The surface of bacterial dUTP diphosphatase that the binder covers is built from a short helix, parts of nearby strands and several loops, with nonpolar side chains lying among charged ones.

Target sequence: MTQELSVQFQRLPSNPDLPLPARATPQAAGYDIRSAIEVVQNPGEIRLISTGLIMELPEGMECQVRPRSGLALKYGITLPNSPGTIDPDYRGEVKIIIQNLGSEQVTLIRGERVAQLVFSLLKAPKFRGERT

Starting sequence of the 74-residue minibinder: QDEDEFFSKEELETLRKLFKNMSLDNARTLLAGLMSAFGLEGDDKVLELFRGAKSPEELLEKFIEFLEKYNILV

Co-folded model of the target and the binder:
């Protein structure tokens, strides 16, 4: 029997209802995560988007936060820290850092898919030697 | 047909308008984010495309050509 890896989510009060991150197809690499807030974002602004979710990764798994191409193509929205890494021991709310690189104000509504999560197994290299 | 292009006519107009009003540095940052969204960050051939462009418009055209060459859906 092959043991299945699982990722647990806890809902905060700000997100009792939005769909959990999901793939568009079974073969898609990314799971779309949704904003729990509405935000109006001016050109150049960097905002921290609450998702209302706490994610519990199994040991040895990492999660990267990557932009969604749809937001980038339509609005010029990117993740300035992309790809961001969520460590397996992080137990805070998943928050998405976004920046409006466009020239116009953008409104992101609550429930809009604002990033994708990509999961992979973690390799922890050992560092050797420092030269002095 | 024209409506069967990799980007719709509306999407291309939106992209051109977006890039027209963007600094080259911001355009590079936006396209780097798009490459990350497609899992293509770190490809040397892709990185060379970005370095060669001298304007946001040229950068966008090179990006569109790249997507068409590699048949990547957006």
């Amino acid at each position: 029997m092959t043991q299945e890896l699982s990722v647990q989510f806890q809902r905060l009060p700000s997100n009792p209802d939005l769909p959990l991150p999901a793939r568009a197809t079974p073969q898609a690499a990314g799971y779309d995560i949704r904003s729990a807030i509405e935000v109006v974002q001016n050109p150049g602004e960097i905002r921290l988007i609450s998702t209302g979710l706490i994610m519990e990764l199994p040991e040895g798994m990492e999660c990267q936060v990557r932009p969604r191409s749809g937001l980038a193509l339509k609005y010029g929205i990117t993740l300035p820290n992309s790809p961001g890494t969520i460590d397996p021991d992080y137990r805070g709310e998943v928050k998405i850092i976004i920046q409006n690189l466009g020239s116009e104000q953008v409104t992101l509504i609550r429930g809009e898919r604002v990033a994708q999560l990509v999961f992979s197994l973690l390799k922890a290299p050992k560092f050797r030697g420092e030269r002095t | 047909q024209d409506e069967d292009e990799f980007f719709s006519k509306e999407e291309l107009e939106t992209l051109r308008k977006l890039f027209k009003n963007m600094s080259l540095d911001n355009a590079r940052t936006l396209l780097a984010g798009l490459m990350s969204a497609f899992g293509l960050e770190g490809d040397d051939k892709v990185l060379e495309l970005f370095r060669g462009a001298k304007s946001p418009e040229e950068l966008l055209e090179k990006f569109i050509e790249f997507l068409e060459k590699y048949n990547i859906l957006v």

All structures and outcomes here come from a predictive model, and real binding may differ. Each round alters the template, meaning the best design so far, and is judged against it.

Are L34R and E41D together predicted to weaken binding? Yes, they are, so the starting design remains the template. A charge replaces leucine in the binder's second helix, and an acidic loop side chain gets shorter. Neither design is placed reliably on the target, so contacts cannot explain the result.

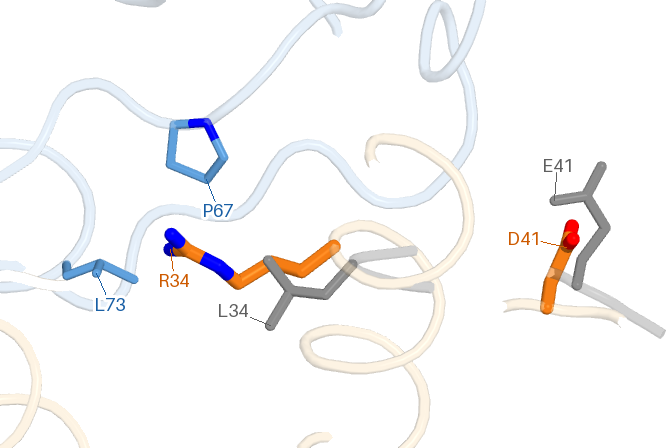
L34R and E41D near target Pro67 and Leu73, with the old binder laid onto the new pose, old side chains gray, new ones orange and target residues blue. The close-ups each come from a single predicted structure, whose polar contacts are dashed; some don't hold up in repeat predictions, and the text doesn't count them.

Had the template carried T14N, would it be expected to hold the target more firmly? Yes, and the change is kept. The threonine design has no dependable placement, whereas Asn14, in the binder's first helix, hydrogen bonds to the backbone of target Leu73 and Lys74. Its amide plausibly helps locate the binder against the end of the target helix.

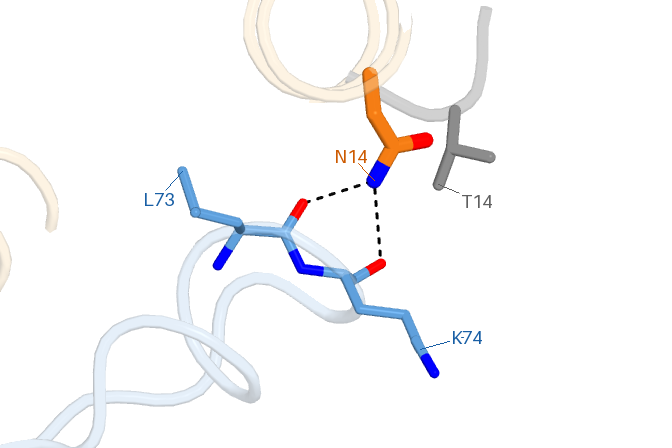
T14N with target Leu73 and Lys74.

Good or bad for predicted binding: F7L with S36V? Good, and both enter the template. Binder loop position 7 rests on target Leu73 either way. In the second helix, Val36 keeps serine's backbone hydrogen bond to target Arg66 and contact with Pro67, and trades a hydrogen bond to Ser82 for packing against Arg66, Ser82 and Pro83. That broader fit may outweigh the loss of binder Asn14's hydrogen bonds, though neither change is tested alone.

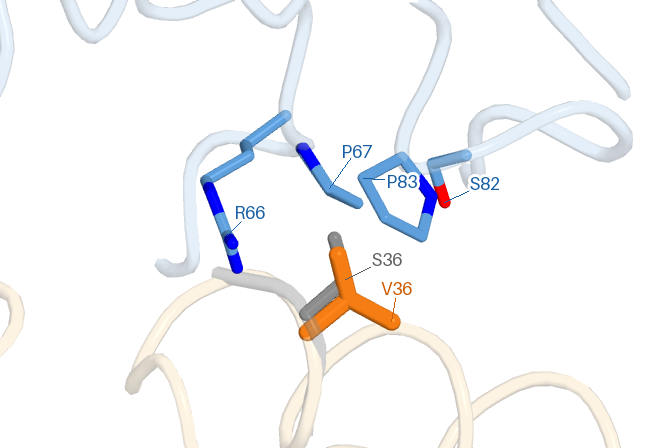
S36V among target Arg66, Pro67, Ser82 and Pro83.

In what direction, if any, would E3N and D44R move computed binding? Upward, so both stay. Binder loop residue Asn3 grazes target Thr25 and Ser69, where glutamate makes no lasting contact, and position 44 in the third helix remains off the interface. Meanwhile, binder Asp2 gains a salt bridge to target Arg113, and binder Asp4 pairs with target Arg68 and hydrogen bonds to the Ser69 backbone. The benefit may therefore be indirect.

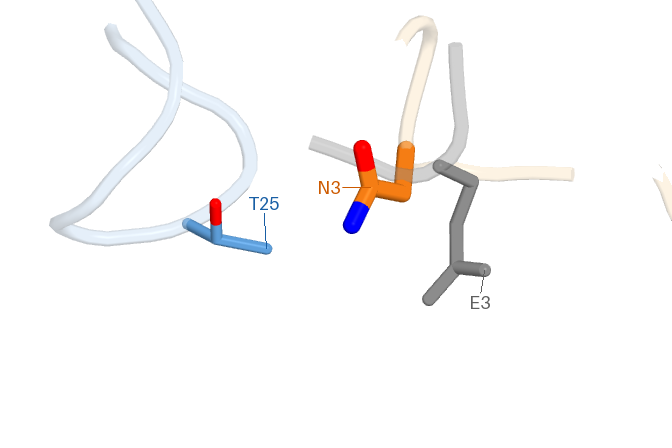
E3N beside target Thr25.

Do T29M and D43T weaken modelled binding? Yes, and both are dropped. Binder position 29, in the second helix, lies against target Leu101 with either side chain, and loop position 43 makes no stable contact. Binder Leu18 gains a contact with target Gly76, but the salt bridges of binder Asp2 and Asp4 disappear, possibly signalling a shifted fit.

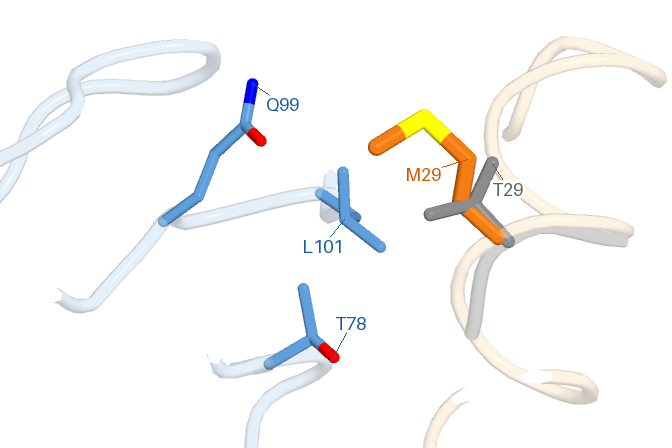
T29M near target Thr78, Gln99 and Leu101.

With L18F and M22K, would the binder be predicted to grip more firmly? No, far less firmly, and the template stands. In the first helix, binder Leu18 touches target Tyr75, while Phe18 spreads across Lys74, Tyr75, Gly76 and Gly102. Binder loop position 22 swaps packing on target Leu101 for a hydrogen bond to its backbone, and binder Asp2 and Asp4 lose their salt bridges. Crowding or lost nonpolar cover could be responsible.

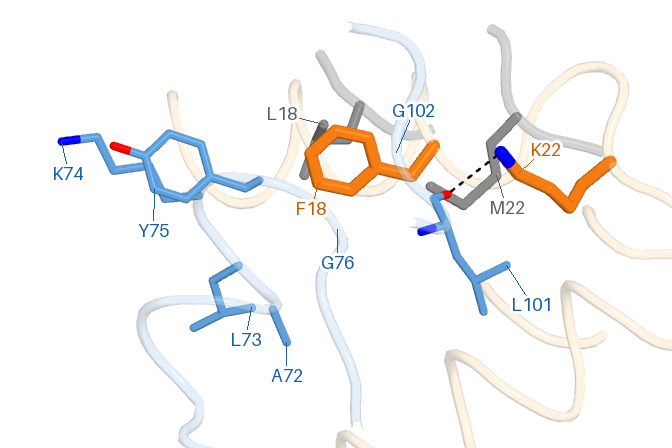
L18F and M22K with target Ala72 through Gly76, Leu101 and Gly102.

Are L7I and N21K good or bad for expected binding? Good, and both carry forward. Binder position 7 still meets target Leu73. In the first helix, Asn21 only brushes target Ser103, but Lys21 forms a salt bridge with target Glu104. The longer, positive side chain is a plausible source of the gain, although isoleucine may contribute. Binder Asp4 loses its hydrogen bond to the target Ser69 backbone.

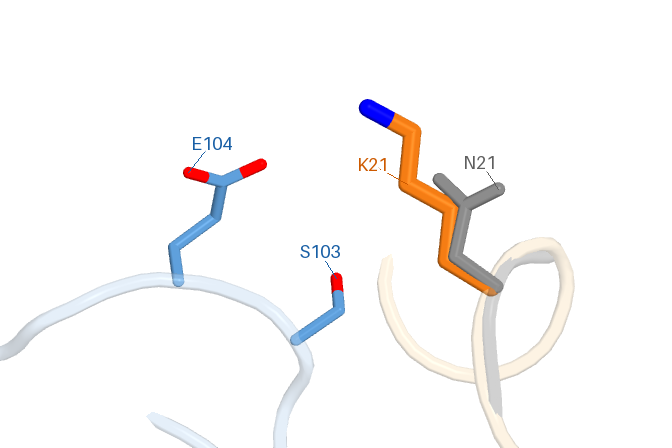
N21K beside target Ser103 and Glu104.

Which way, if at all, would T29I and L31I move predicted binding? It stays about level, so neither is adopted. Binder Ile29 leans on target Leu101 as threonine does, and position 31, also in the second helix, has no consistent partner before or after. Binder Asn26 loses a hydrogen bond to the target Leu101 backbone, with no evident net cost.

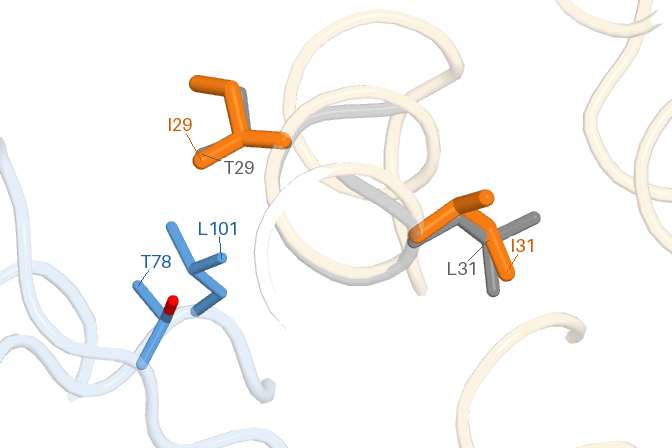
T29I and L31I with target Thr78 and Leu101.

Do D2S and F38Y weaken computed binding? No, it looks unaffected, and the template is unchanged. Binder position 38, in the second helix, sits against target Ser69 with either ring. Binder Ser2 gives up aspartate's pairing with target Arg113, while binder Asp4 loses its links to target Arg68 and Ser69 but also escapes the like charge of target Asp32. These salt bridges appear dispensable here, so their loss alone may not explain earlier setbacks.

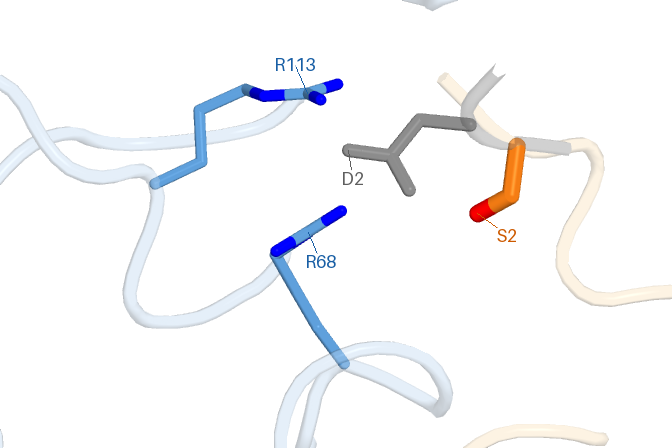
D2S with target Arg68 and Arg113.

Had E5Q and E41A been made, would the modelled hold be firmer? No, it would be looser, and both are discarded. In the template, binder Glu5 touches target Ala28 and hydrogen bonds to its backbone, while binder Glu41 forms a salt bridge with target Arg66. Neither replacement in these loops keeps a lasting contact, and binder Asn26 and Val36 lose hydrogen bonds too. At least one of the glutamates probably matters.

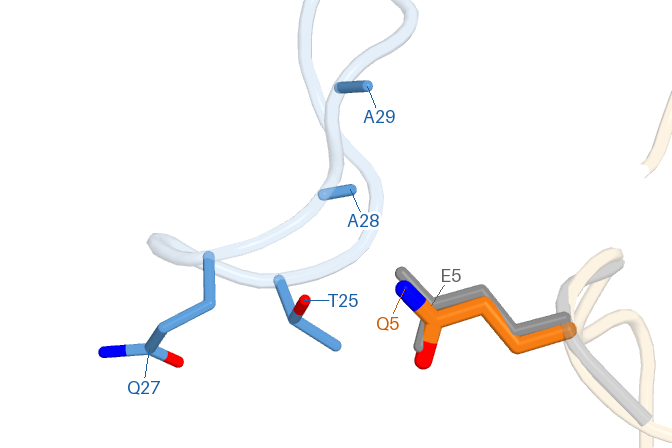
E5Q near target Thr25, Gln27, Ala28 and Ala29.

Good or bad for predicted binding: T29M alone? Neither, so threonine stays. Both side chains contact target Leu101. This points to D43T, or the combination, as the trouble in the earlier pairing, although the template has changed since then.

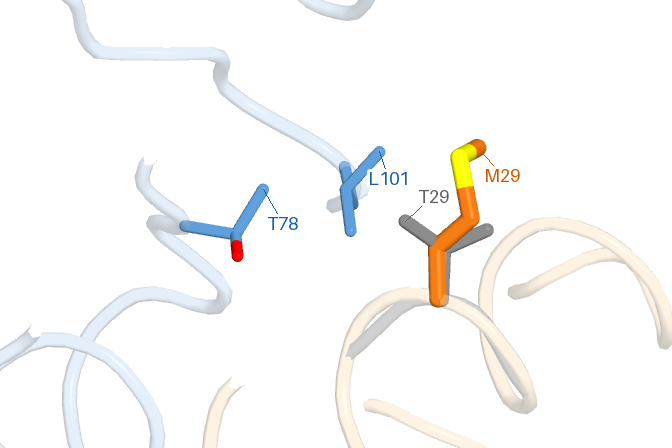
T29M beside target Thr78 and Leu101.

In what direction, if any, would L47R shift expected binding? It stays put, as does the template. Neither leucine nor arginine at this position in the binder's third helix engages the target, which fits the outcome.

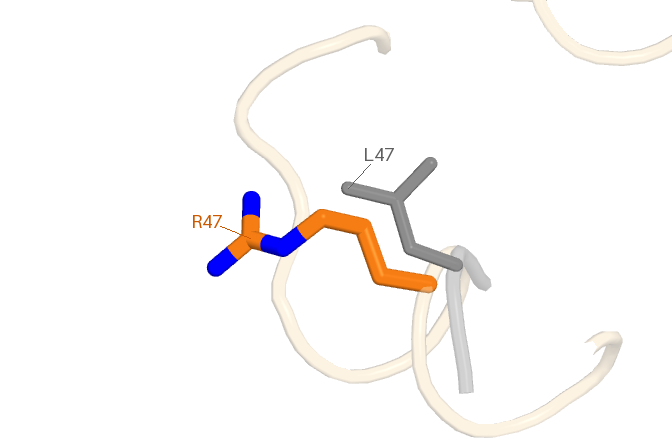
L47R, with no target residue close enough to draw.

Are D2N and L34T computed to weaken binding? Yes, and neither is retained. Binder Asn2 loses the salt bridge to target Arg113. Binder Leu34 nestles against target Ser69, Ala72 and Leu73, whereas Thr34 only skims Ser69 and Ala72. Since removing Asp2 is tolerated in an earlier round, the shorter, more polar residue at 34 is the likelier cause.

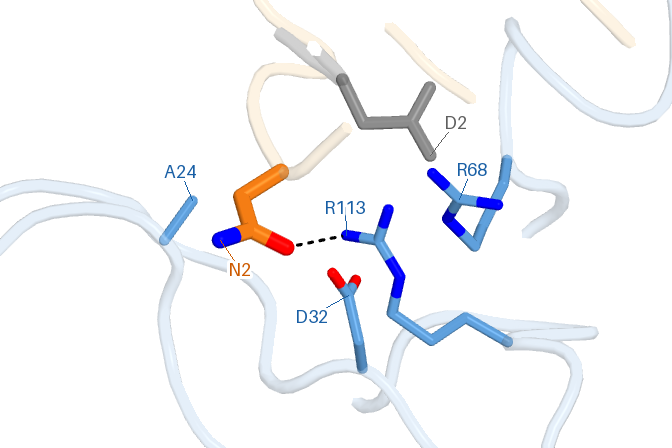
D2N with target Ala24, Asp32, Arg68 and Arg113.

Would N14M with A37W give a firmer predicted hold? No, a much weaker one, so the template remains. Binder Asn14, which in this template again hydrogen bonds to the backbone of target Leu73 and Lys74, gives way to a methionine that merely rests on Lys74. In the second helix, Trp37 keeps alanine's contact with target Ser69 but loses Pro67 and the backbone hydrogen bond to target Gln116. A missing amide and excess bulk may both hurt.

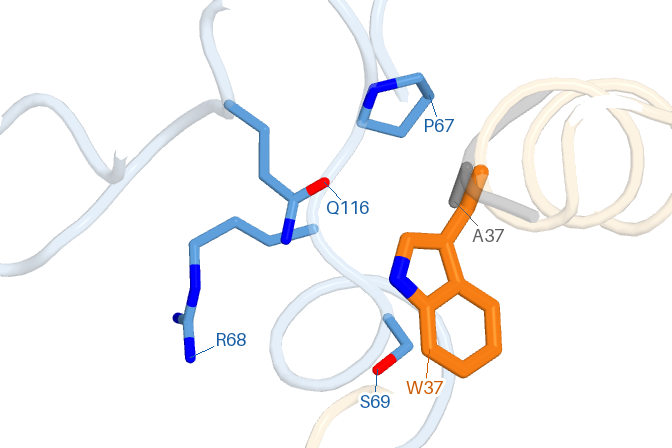
A37W among target Pro67, Arg68, Ser69 and Gln116.

Is L49A good or bad for modelled binding? Good, and it joins the template. This position in the binder's third helix has no persistent contact with the target in either form, so the contacts do not explain the gain.

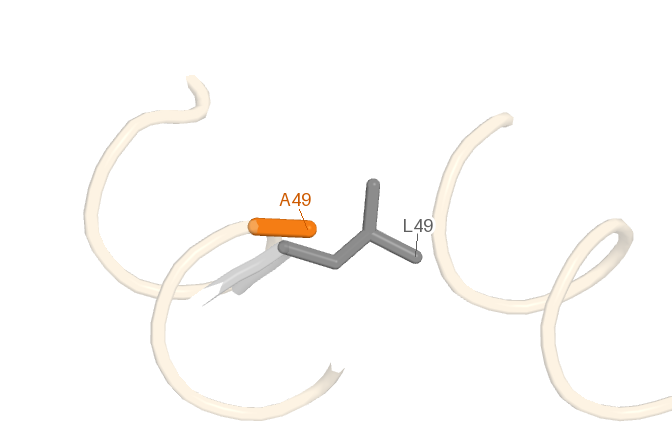
L49A, with no target residue near enough to show.

Where, if anywhere, would I7F and T29W take computed binding? Sharply downward, and both are rejected. Binder position 7 still touches target Leu73, while binder Trp29 reaches target Pro80 as well as Leu101. Binder Asp4 rearranges its contacts, and binder Glu5 and Asn14 lose hydrogen bonds to the backbones of target Ala28 and Leu73, respectively. The large rings may push the binder out of alignment.

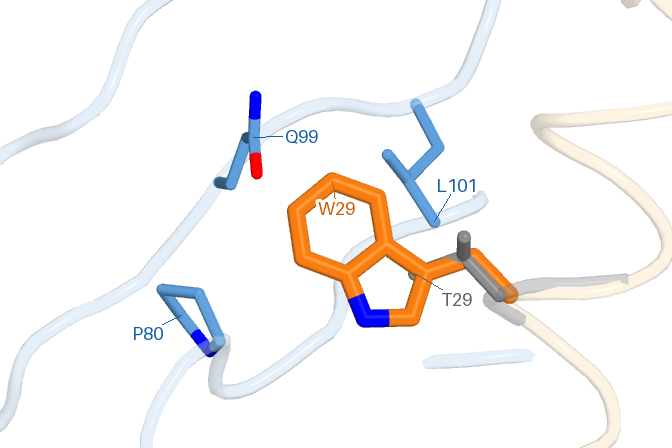
T29W near target Pro80, Gln99 and Leu101.

Does L34A weaken predicted binding? Yes, so leucine stays. Alanine loses the packing against target Ser69, Ala72 and Leu73, and new contacts from binder Asp4 to target Arg68 and binder Phe63 to target Leu73 do not compensate. This single change suggests that position 34 needs a sizeable nonpolar side chain, consistent with the arginine and threonine rounds.

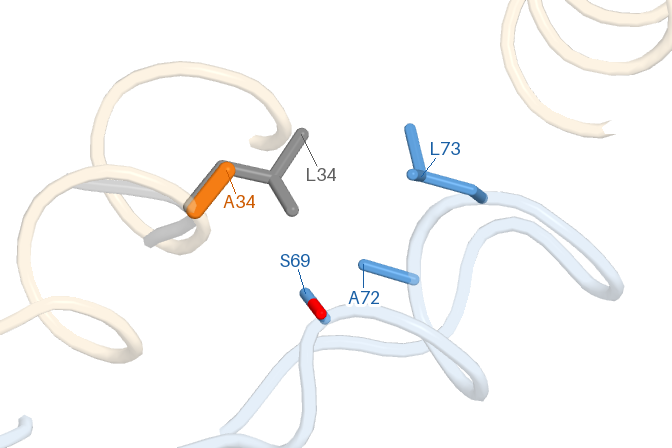
L34A facing target Ser69, Ala72 and Leu73.

The best design overall is the template formed by the L49A round. It carries E3N, F7I, T14N, N21K, S36V, D44R and L49A, has a confidently modelled interface and is predicted to bind far better than the start.

Its sequence: QDNDEFISKEELENLRKLFKKMSLDNARTLLAGLMVAFGLEGDRKVLEAFRGAKSPEELLEKFIEFLEKYNILV

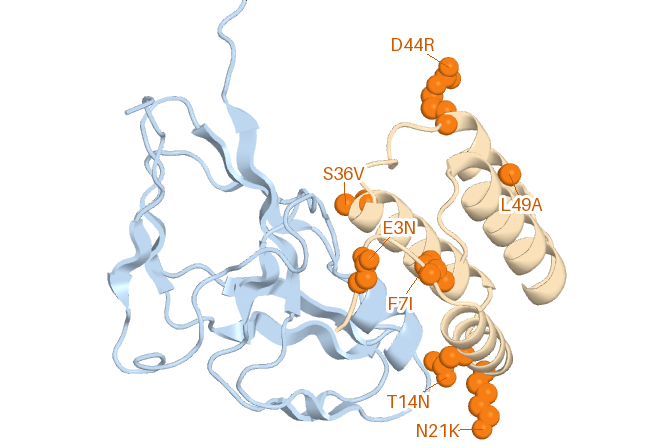
The whole final complex, with the target pale blue, the binder pale orange and side chains that differ from the start as orange spheres.

Against this target, the predictions favor nonpolar cover of the short helix and Leu101. Binder Ile7, Leu15, Leu18, Leu30 and Leu34 supply it along the helix, with the clearest evidence for Leu34. Binder Met22 and Thr29 lie on target Leu101, and position 29 also accepts methionine or isoleucine. Near target Pro67, compact residues such as binder Val36 and Ala37 appear to suit, packing while their backbones hydrogen bond to target Arg66 and Gln116.

Around that core, the favored binders have an amide at 14 for the backbone of target Leu73 and Lys74, a positive charge at 21 for target Glu104, and glutamates at 5 and 41 for target Ala28 and Arg66. The acid at binder position 2 seems optional. The predictions discourage a small or polar residue at 34 and removal of both glutamates. The largest predicted losses all involve a bulky aromatic at binder position 18, 29 or 37, though always alongside another change that may share the blame.